Arginines, acids and a greasy seam: a helical minibinder on a DinB-like domain

The target is a DinB-like domain-containing protein from Bacteroidota, possibly one domain of a longer chain. The binder covers a surface built mostly from two stretches of target helix, residues 26 to 41 and 108 to 126, with Lys106 in a loop beside them. A greasy seam (Ile30, Ile37, Leu111, Val122) runs between charged residues: Lys41 and Lys106 are basic, Asp112 and Asp123 acidic.

Target: MAKPDLSSIPDFYKNYVRNVQEEDLIPALINNGNLTIDLIKSIPEASGNYRYAAGKWSIKEVLAHMIDAERIFAYRALRFARNDKTALHGFEENDYAPESNAENRKLYKILDEYNNVRASTVDLFSSLSEEMLNRTGTANGNEMSVYAIGFVIAGHDAHHRKVLNERYLSS

The binder is a 64-residue minibinder that meets this surface with its first helix. In the starting design, Val9, Ile13 and Tyr20 of the binder lie on the greasy seam, Glu2 and Glu10 pair with target Lys106 and Lys41, and Arg12 and Lys19 pair with target Asp112 and Asp123.

Starting design: DEDLEMMIVEVRIILRSLKYLILMTANGSGEDKEAYEIYEKAYRALQQMLEELERMLRMAERSQ

Structures and outcomes alike are computed, not measured: each change in binding reflects how a structure prediction model rates that variant's interface.

1. The p.Arg12Tyr+p.Lys19Glu mutant's predicted binding to the target underperforms the parent's, so the parent stays. Both positions are on helix 1, where Arg12 forms a salt bridge with target Asp112 and Lys19 one with target Asp123. The mutant is not placed reliably, so its new contacts cannot be read. Both replacements remove a positive charge that faces an acid, which probably contributes.

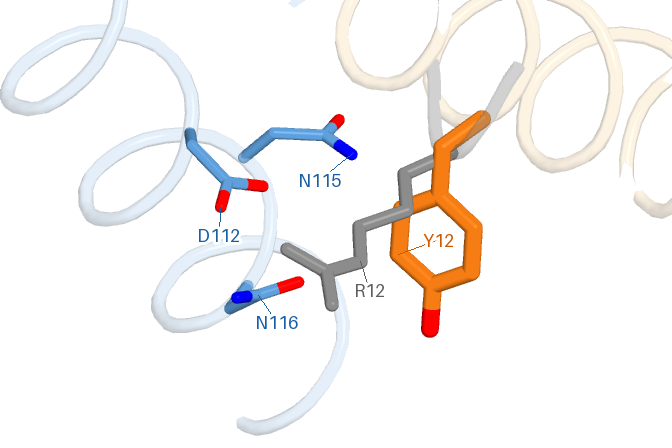
The binder's p.Arg12Tyr replacement near target residues Asp112, Asn115 and Asn116, with the old side chain gray, the new one orange and the target blue. In every panel, a dashed line is a polar contact in that particular model; a bond that most other predictions lack is treated as absent in the text.

2. Seemingly, the predicted affinity of the p.Glu2Gln+p.Ile13Phe mutant is far lower than that of the parent, which is kept. In the parent, Glu2 pairs with target Lys106 and lies against Tyr108, while Ile13 fills a space among target Ile37, Leu111 and Asn115. The model finds no dependable placement for the mutant. Gln2 lacks the charge that suits a lysine, and Phe13 is bulkier than isoleucine; either may matter.

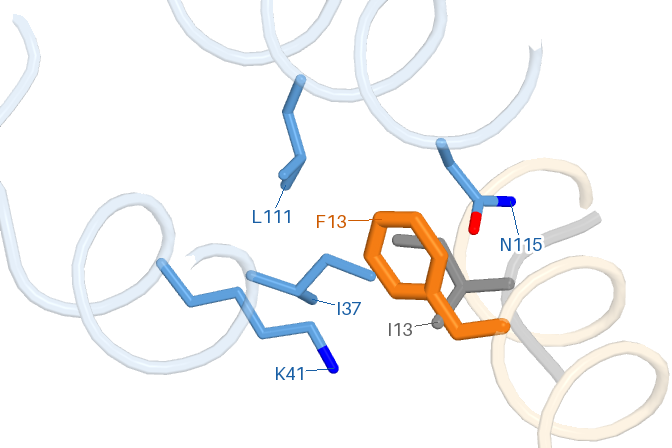
The binder's p.Ile13Phe replacement beside target residues Ile37, Lys41, Leu111 and Asn115.

3. The p.Met6Arg+p.Ser17Arg change is predicted to help binding, and this mutant becomes the new parent. Met6 rests on target Tyr108; Arg6 does too, although it comes close to the like-charged Lys106. Ser17 has no steady contact, whereas Arg17 forms a salt bridge with target Asp38, hydrogen-bonds to the backbone of Asn34 and packs against that residue. The opposite charges at Asp38 may help, but the two replacements are not separated.

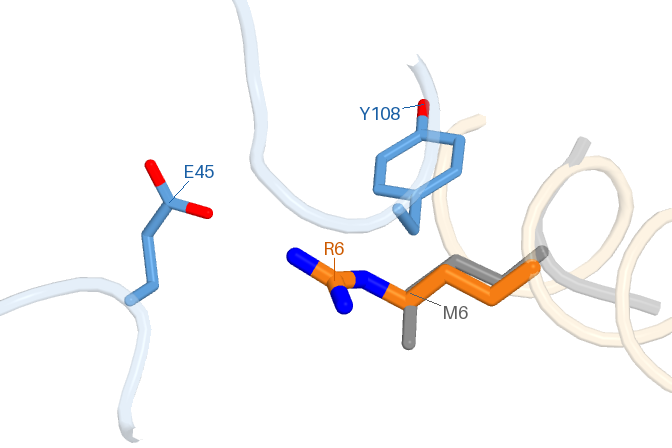
The binder's p.Met6Arg replacement near target residues Glu45 and Tyr108.

4. When p.Glu5Asp+p.Arg17Leu is introduced into the parent, predicted binding holds steady at about the same level, and the parent is retained. Asp5 preserves everything Glu5 does: a hydrogen bond to target Tyr108, packing on that ring and a salt bridge with Lys109. Leu17 gives up the salt bridge with Asp38 and only grazes Asn34. Keeping the acid at position 5 plausibly preserves binding there; the contacts do not show why losing those of Arg17 costs so little.

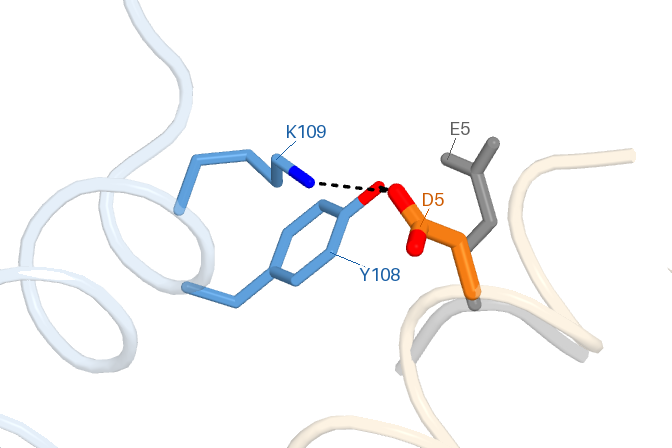
The binder's p.Glu5Asp replacement facing target residues Tyr108 and Lys109.

5. For the p.Arg16Asn+p.Leu23Arg mutant, binding to the target probably improves, by prediction, and it becomes the new parent. Arg16 hydrogen-bonds to target Asn116 and lies on Ala119; the shorter Asn16 instead hydrogen-bonds to Asn115, including its backbone. Leu23 touches nothing steadily, while Arg23 forms a salt bridge with target Asp123 and a hydrogen bond to Ser126. The added polar contacts are a plausible reason, though neither replacement is tested alone.

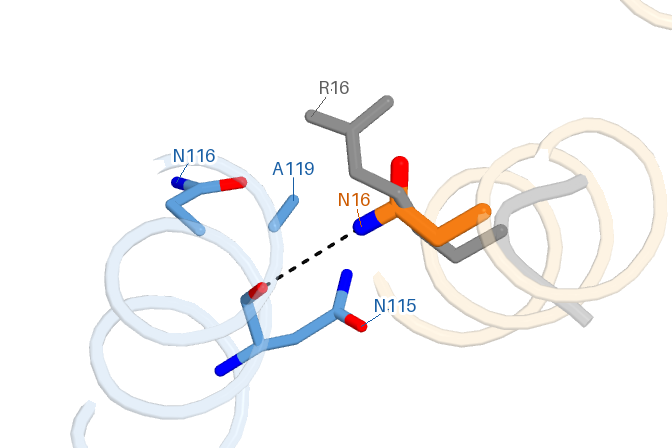
The binder's p.Arg16Asn replacement near target residues Asn115, Asn116 and Ala119.

6. Next comes p.Arg12Lys+p.Arg23Asp, and the predicted call is that it reduces binding; the parent stays. Lys12 keeps the salt bridge with target Asp112. Asp23 loses both the salt bridge with target Asp123 and the hydrogen bond to Ser126, and has no steady contact in their place. An acid is a poor match for the acidic Asp123, which may explain much of the decline, but a cost from Lys12 cannot be excluded.

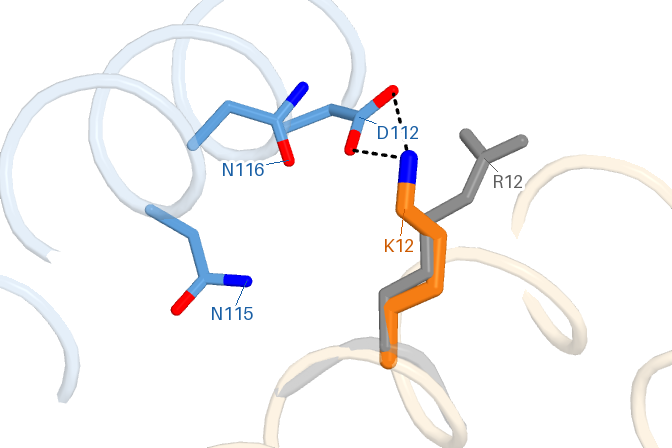
The binder's p.Arg12Lys replacement near target residues Asp112, Asn115 and Asn116.

7. The p.Glu5Met+p.Arg12Tyr mutant's predicted binding falls far below the parent's, and the parent is kept. Met5 still packs on target Tyr108 but loses the hydrogen bond to it and the salt bridge with Lys109. Tyr12 loses the salt bridge with Asp112 and makes only marginal contact with Asn115. Val9 of the binder gains packing on Tyr108. The likely reason is that two uncharged side chains now face charged partners.

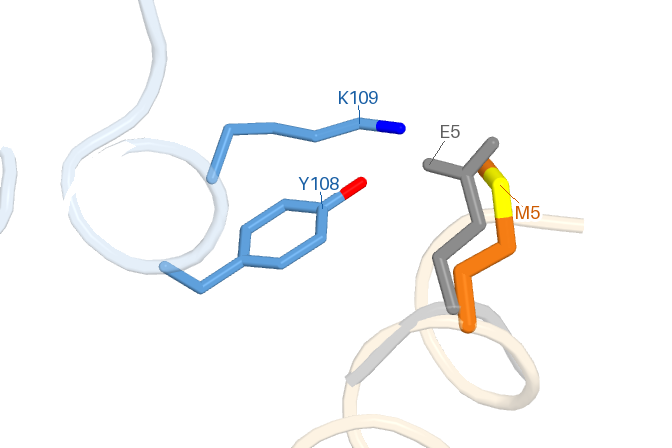
The binder's p.Glu5Met replacement beside target residues Tyr108 and Lys109.

8. Seemingly, the p.Val9Tyr+p.Ile13Leu mutant's predicted affinity is much lower than that of the parent, which remains in place. Val9 packs on target Leu111 and Asp112; Ile13, one turn along, sits among Ile37, Leu111 and Asn115. No trustworthy arrangement of the mutant emerges, so its contacts say nothing. Tyrosine is much larger than valine and may not fit, while leucine differs from isoleucine mainly in shape.

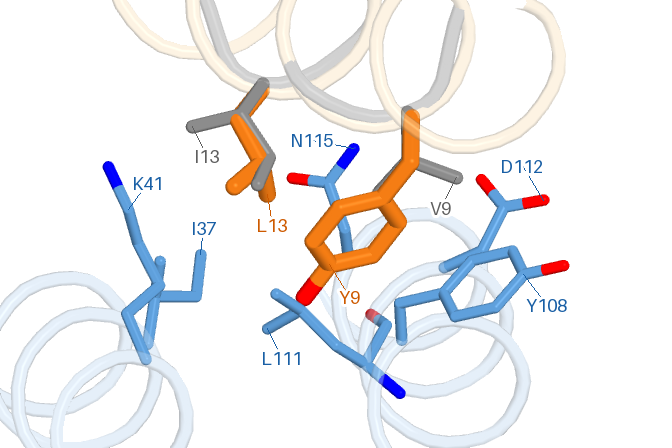
The binder's p.Val9Tyr and p.Ile13Leu replacements, laid onto the earlier design's pose, near target residues Ile37, Lys41, Tyr108, Leu111, Asp112 and Asn115.

9. The p.Glu10Ala+p.Arg12Leu change is predicted to hurt binding badly, and the parent stands. Glu10 forms a salt bridge with target Lys41, and Arg12 one with Asp112. Ala10 and Leu12 carry no charge, so neither can replace these pairs, which is a probable cause. The mutant's own position is too uncertain to show more.

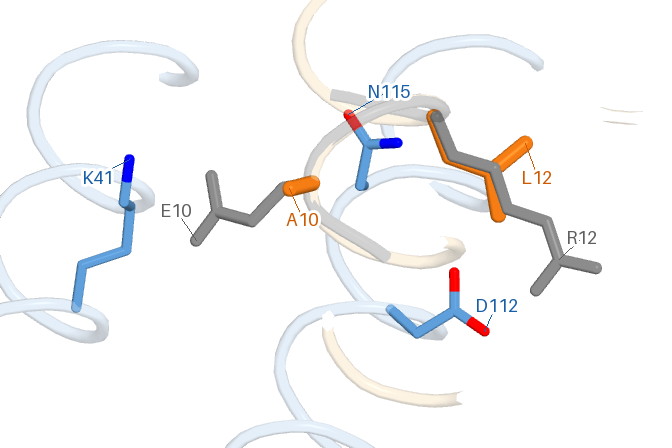
The binder's p.Glu10Ala and p.Arg12Leu replacements, laid onto the earlier design's pose, near target residues Lys41, Asp112 and Asn115.

10. When p.Glu5Arg+p.Arg6His is introduced into the parent, predicted binding declines, and the parent is retained. Both new side chains still pack on target Tyr108. Arg5, however, loses the hydrogen bond to Tyr108 and the salt bridge with Lys109. A positive charge at position 5 is ill suited to a neighboring lysine, a likely reason, although His6 may also contribute.

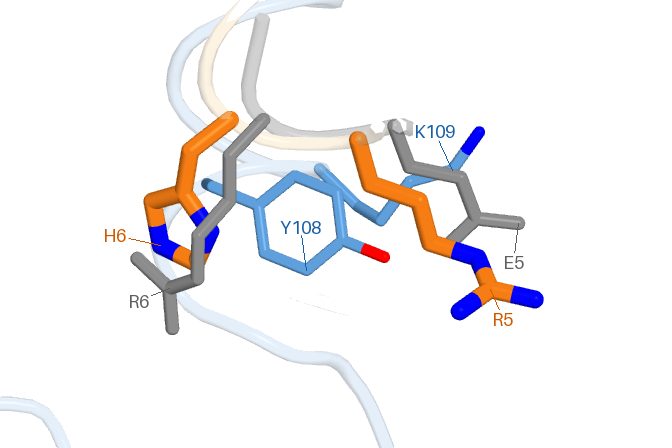
The binder's p.Glu5Arg and p.Arg6His replacements near target residues Tyr108 and Lys109.

11. For the p.Glu5Leu+p.Glu10Gln+p.Arg12Glu mutant, binding to the target probably deteriorates sharply, by prediction; the parent is unchanged. The parent's side chains here pair with target Lys109, Lys41 and Asp112, respectively. Leu5 and Gln10 are uncharged, and Glu12 brings an acid toward an acid. This loss of charge matching is a reasonable explanation, but the mutant is not confidently positioned and the three effects cannot be divided.

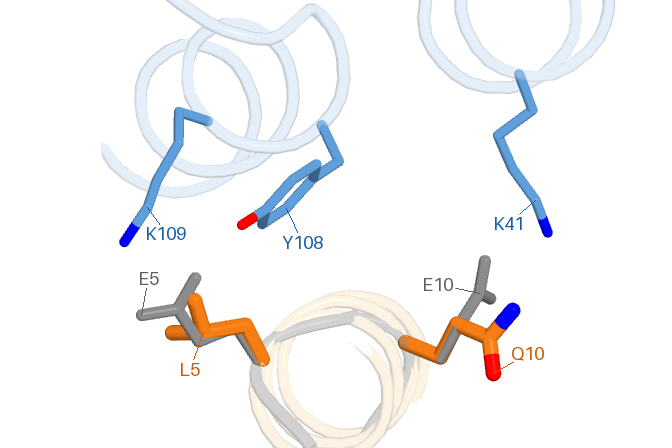
The binder's p.Glu5Leu and p.Glu10Gln replacements, laid onto the earlier design's pose, near target residues Lys41, Tyr108 and Lys109.

12. With p.Arg6Lys+p.Arg12Met+p.Arg23Gln, the predicted call is again a simple one: it reduces binding, and the parent stays. Lys6 keeps its packing on target Tyr108. Met12 loses the salt bridge with Asp112 and only brushes Asn115 and Asn116. Gln23 loses the salt bridge with Asp123 and the hydrogen bond to Ser126, leaving slight contact with Val122, Asp123 and Ser126. Loss of two positive charges near acids probably matters, in unknown shares.

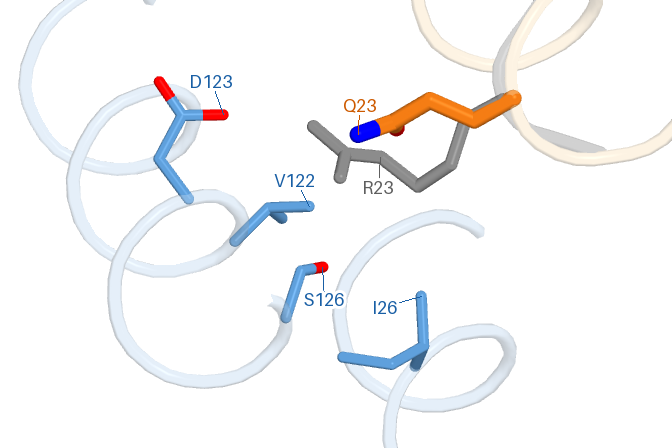
The binder's p.Arg23Gln replacement near target residues Ile26, Val122, Asp123 and Ser126.

13. The p.Glu2Leu+p.Arg12Glu mutant's predicted binding is far weaker than the parent's, so the parent is kept. Leu2 still packs on target Tyr108 but cannot form the salt bridge with Lys106. Glu12 now lies close to Asp112, where Arg12 had paired with it. Repulsion between these like charges is a plausible cause, together with the lost pair at position 2.

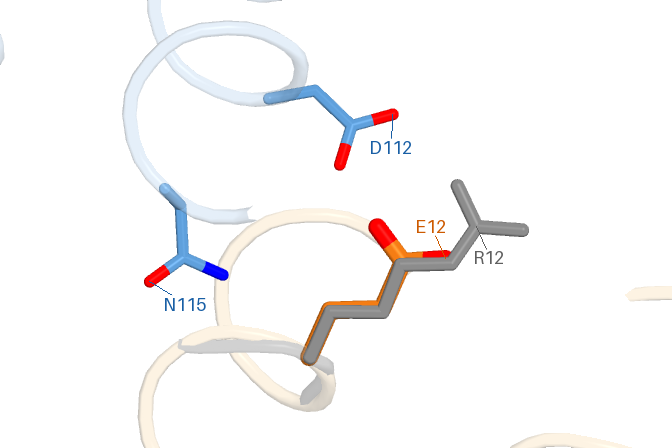
The binder's p.Arg12Glu replacement facing target residues Asp112 and Asn115.

14. Seemingly, the p.Asn16Glu+p.Arg23Ile mutant's predicted affinity is lower than that of the parent, which is retained. Glu16 packs on target Asn115 and Ala119 but loses the hydrogen bonds to Asn115. Ile23 gives up its polar contacts with Asp123 and Ser126 for a faint touch on Ile26 and Val122. Elsewhere on the binder, Met24 gains packing on target Pro27 and Val9 loses Leu111. The lost polar contacts may outweigh the small greasy gains.

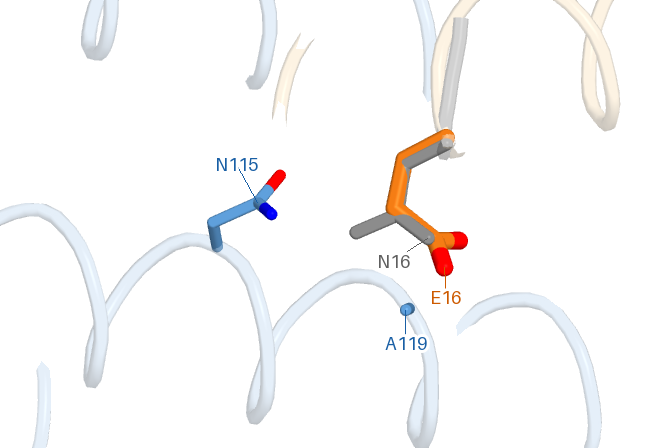
The binder's p.Asn16Glu replacement near target residues Asn115 and Ala119.

15. The p.Asn16Ile+p.Arg23Tyr change is predicted to be roughly neutral for binding, and the parent stays. Ile16 exchanges hydrogen bonds to target Asn115 for packing on Asn115 and Ala119. Tyr23 exchanges its salt bridge and hydrogen bond for packing on Ile26 and Ser126. Binder Val9 shifts from Leu111 to Tyr108, Arg12 gains packing on Asp112, and Ile13 loses Asn115. Greasy and aromatic packing may compensate for the polar contacts lost.

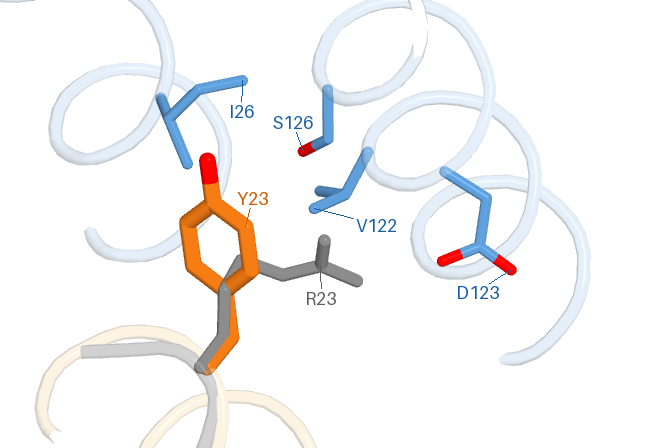
The binder's p.Arg23Tyr replacement near target residues Ile26, Val122, Asp123 and Ser126.

16. When p.Tyr20Asn+p.Met24Leu+p.Leu46Phe is introduced into the parent, predicted binding improves, and this mutant becomes the new parent. Asn20 keeps packing on target Ile30 but loses Val122. Leu24 gains packing on Ile30, a sensible greasy match. Position 46, on helix 2, has no steady target contact before or after. Binder Asn16 also gains Ala119, and Arg23 gains Val122. The contacts do not settle which replacement helps.

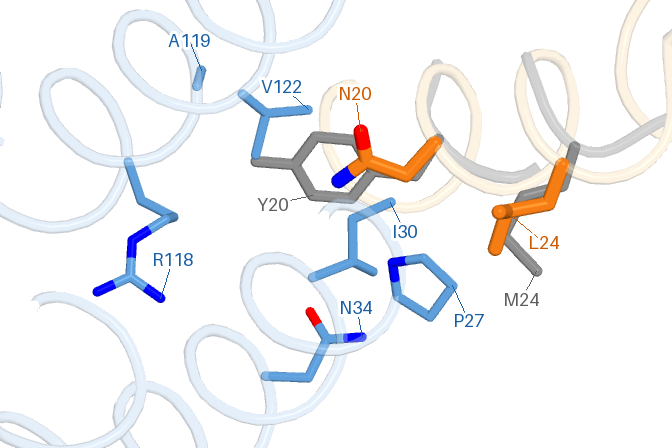
The binder's p.Tyr20Asn and p.Met24Leu replacements near target residues Pro27, Ile30, Asn34, Arg118, Ala119 and Val122.

17. For the p.Glu34Arg+p.Ala45Ile mutant, binding to the target probably persists almost unchanged, by prediction, and the parent stays. Both positions are on helix 2, and neither the old nor the new side chains touch the target steadily. Their distance from the interface is the likely reason that even a reversed charge matters little.

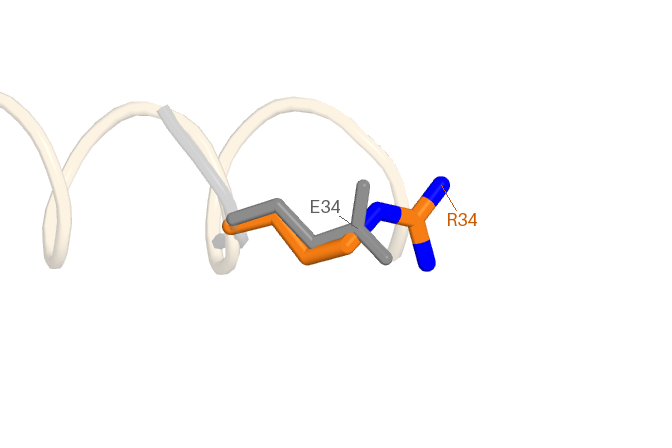
The binder's p.Glu34Arg replacement, with no target residue close enough to be drawn.

18. The pair p.Asp1Met+p.Gln48Arg follows, and the predicted call is that it does next to nothing to binding; the parent is kept. Asp1 lies in the loop before helix 1 and Gln48 on helix 2. Neither position has a steady target contact before or after replacement, which fits the flat outcome.

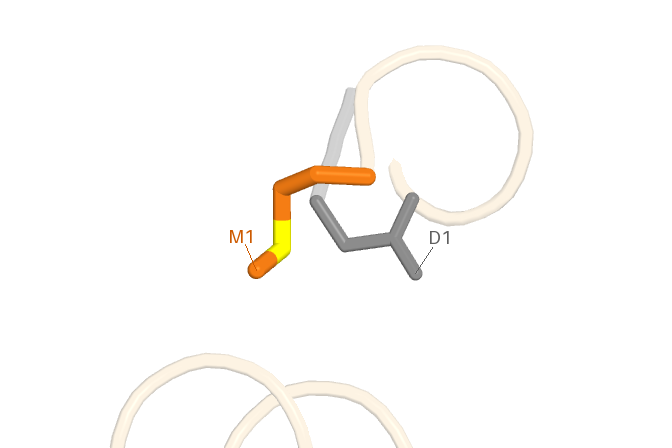
The binder's p.Asp1Met replacement, with no target residue close enough to be drawn.

19. The p.Asn20Phe+p.Arg23Leu mutant's predicted binding roughly parallels the parent's, so the parent remains. Phe20 packs on target Ile30, Ala119 and Val122, where Asn20 reaches only Ile30. Leu23 loses the salt bridge with Asp123 and the hydrogen bond to Ser126, keeping slight contact with Ile26, Val122 and Ser126. Binder Val9 gains Tyr108, and Asn16 exchanges Ala119 for further contact with Asn115. The aromatic gain may offset the polar loss.

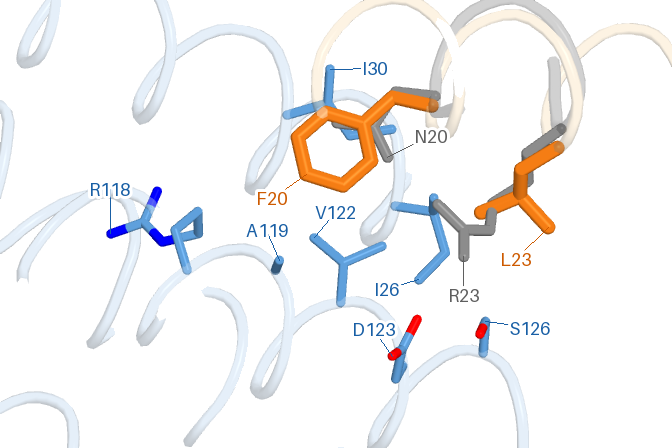
The binder's p.Asn20Phe and p.Arg23Leu replacements near target residues Ile26, Ile30, Arg118, Ala119, Val122, Asp123 and Ser126.

The best design overall is the parent that emerges from mutant 16. It carries p.Met6Arg, p.Arg16Asn, p.Ser17Arg, p.Tyr20Asn, p.Leu23Arg, p.Met24Leu and p.Leu46Phe, and is predicted to bind far better than the starting design.

Final design: DEDLERMIVEVRIILNRLKNLIRLTANGSGEDKEAYEIYEKAYRAFQQMLEELERMLRMAERSQ

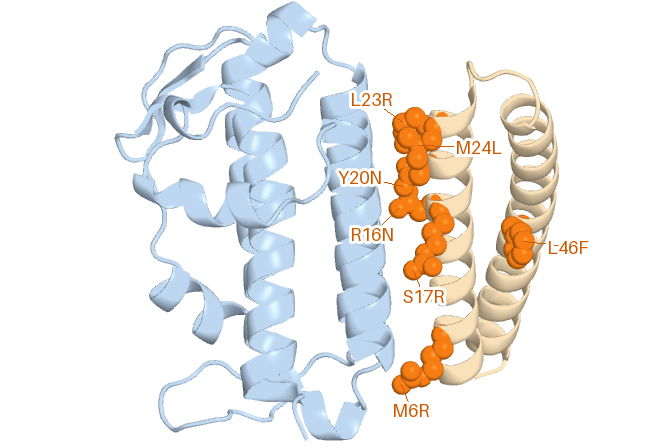
The whole final complex, with the target pale blue, the binder pale orange and the side chains that differ from the start shown as orange spheres.

What this target wants from a binder, as far as the predictions go, is a helix whose charges mirror its own. They favor acids at binder positions 2, 5 and 10, facing target Lys106, Lys109 and Lys41; aspartate serves about as well as glutamate at position 5. They favor arginine at position 12, facing Asp112: every replacement there accompanies a decline, though always with a partner change. Lys19 suits Asp123, and an acid there is best avoided.

Between the charges, Val9 and Ile13 should stay compact and greasy; the larger or reshaped side chains tried there coincide with large predicted losses, again in combination. Position 6 accepts arginine against Tyr108, while Arg17 can pair with Asp38 but does not look essential.

Positions 16, 20 and 23 are more forgiving. Asparagine or isoleucine can serve at 16, and asparagine or phenylalanine at 20. At 23, arginine, tyrosine and leucine all appear in variants that hold level, whereas aspartate, glutamine and isoleucine appear in weaker ones. Leucine at 24 suits Ile30. The helix 2 positions tested away from the target offer little predicted gain or loss, so effort is better spent on the face of helix 1.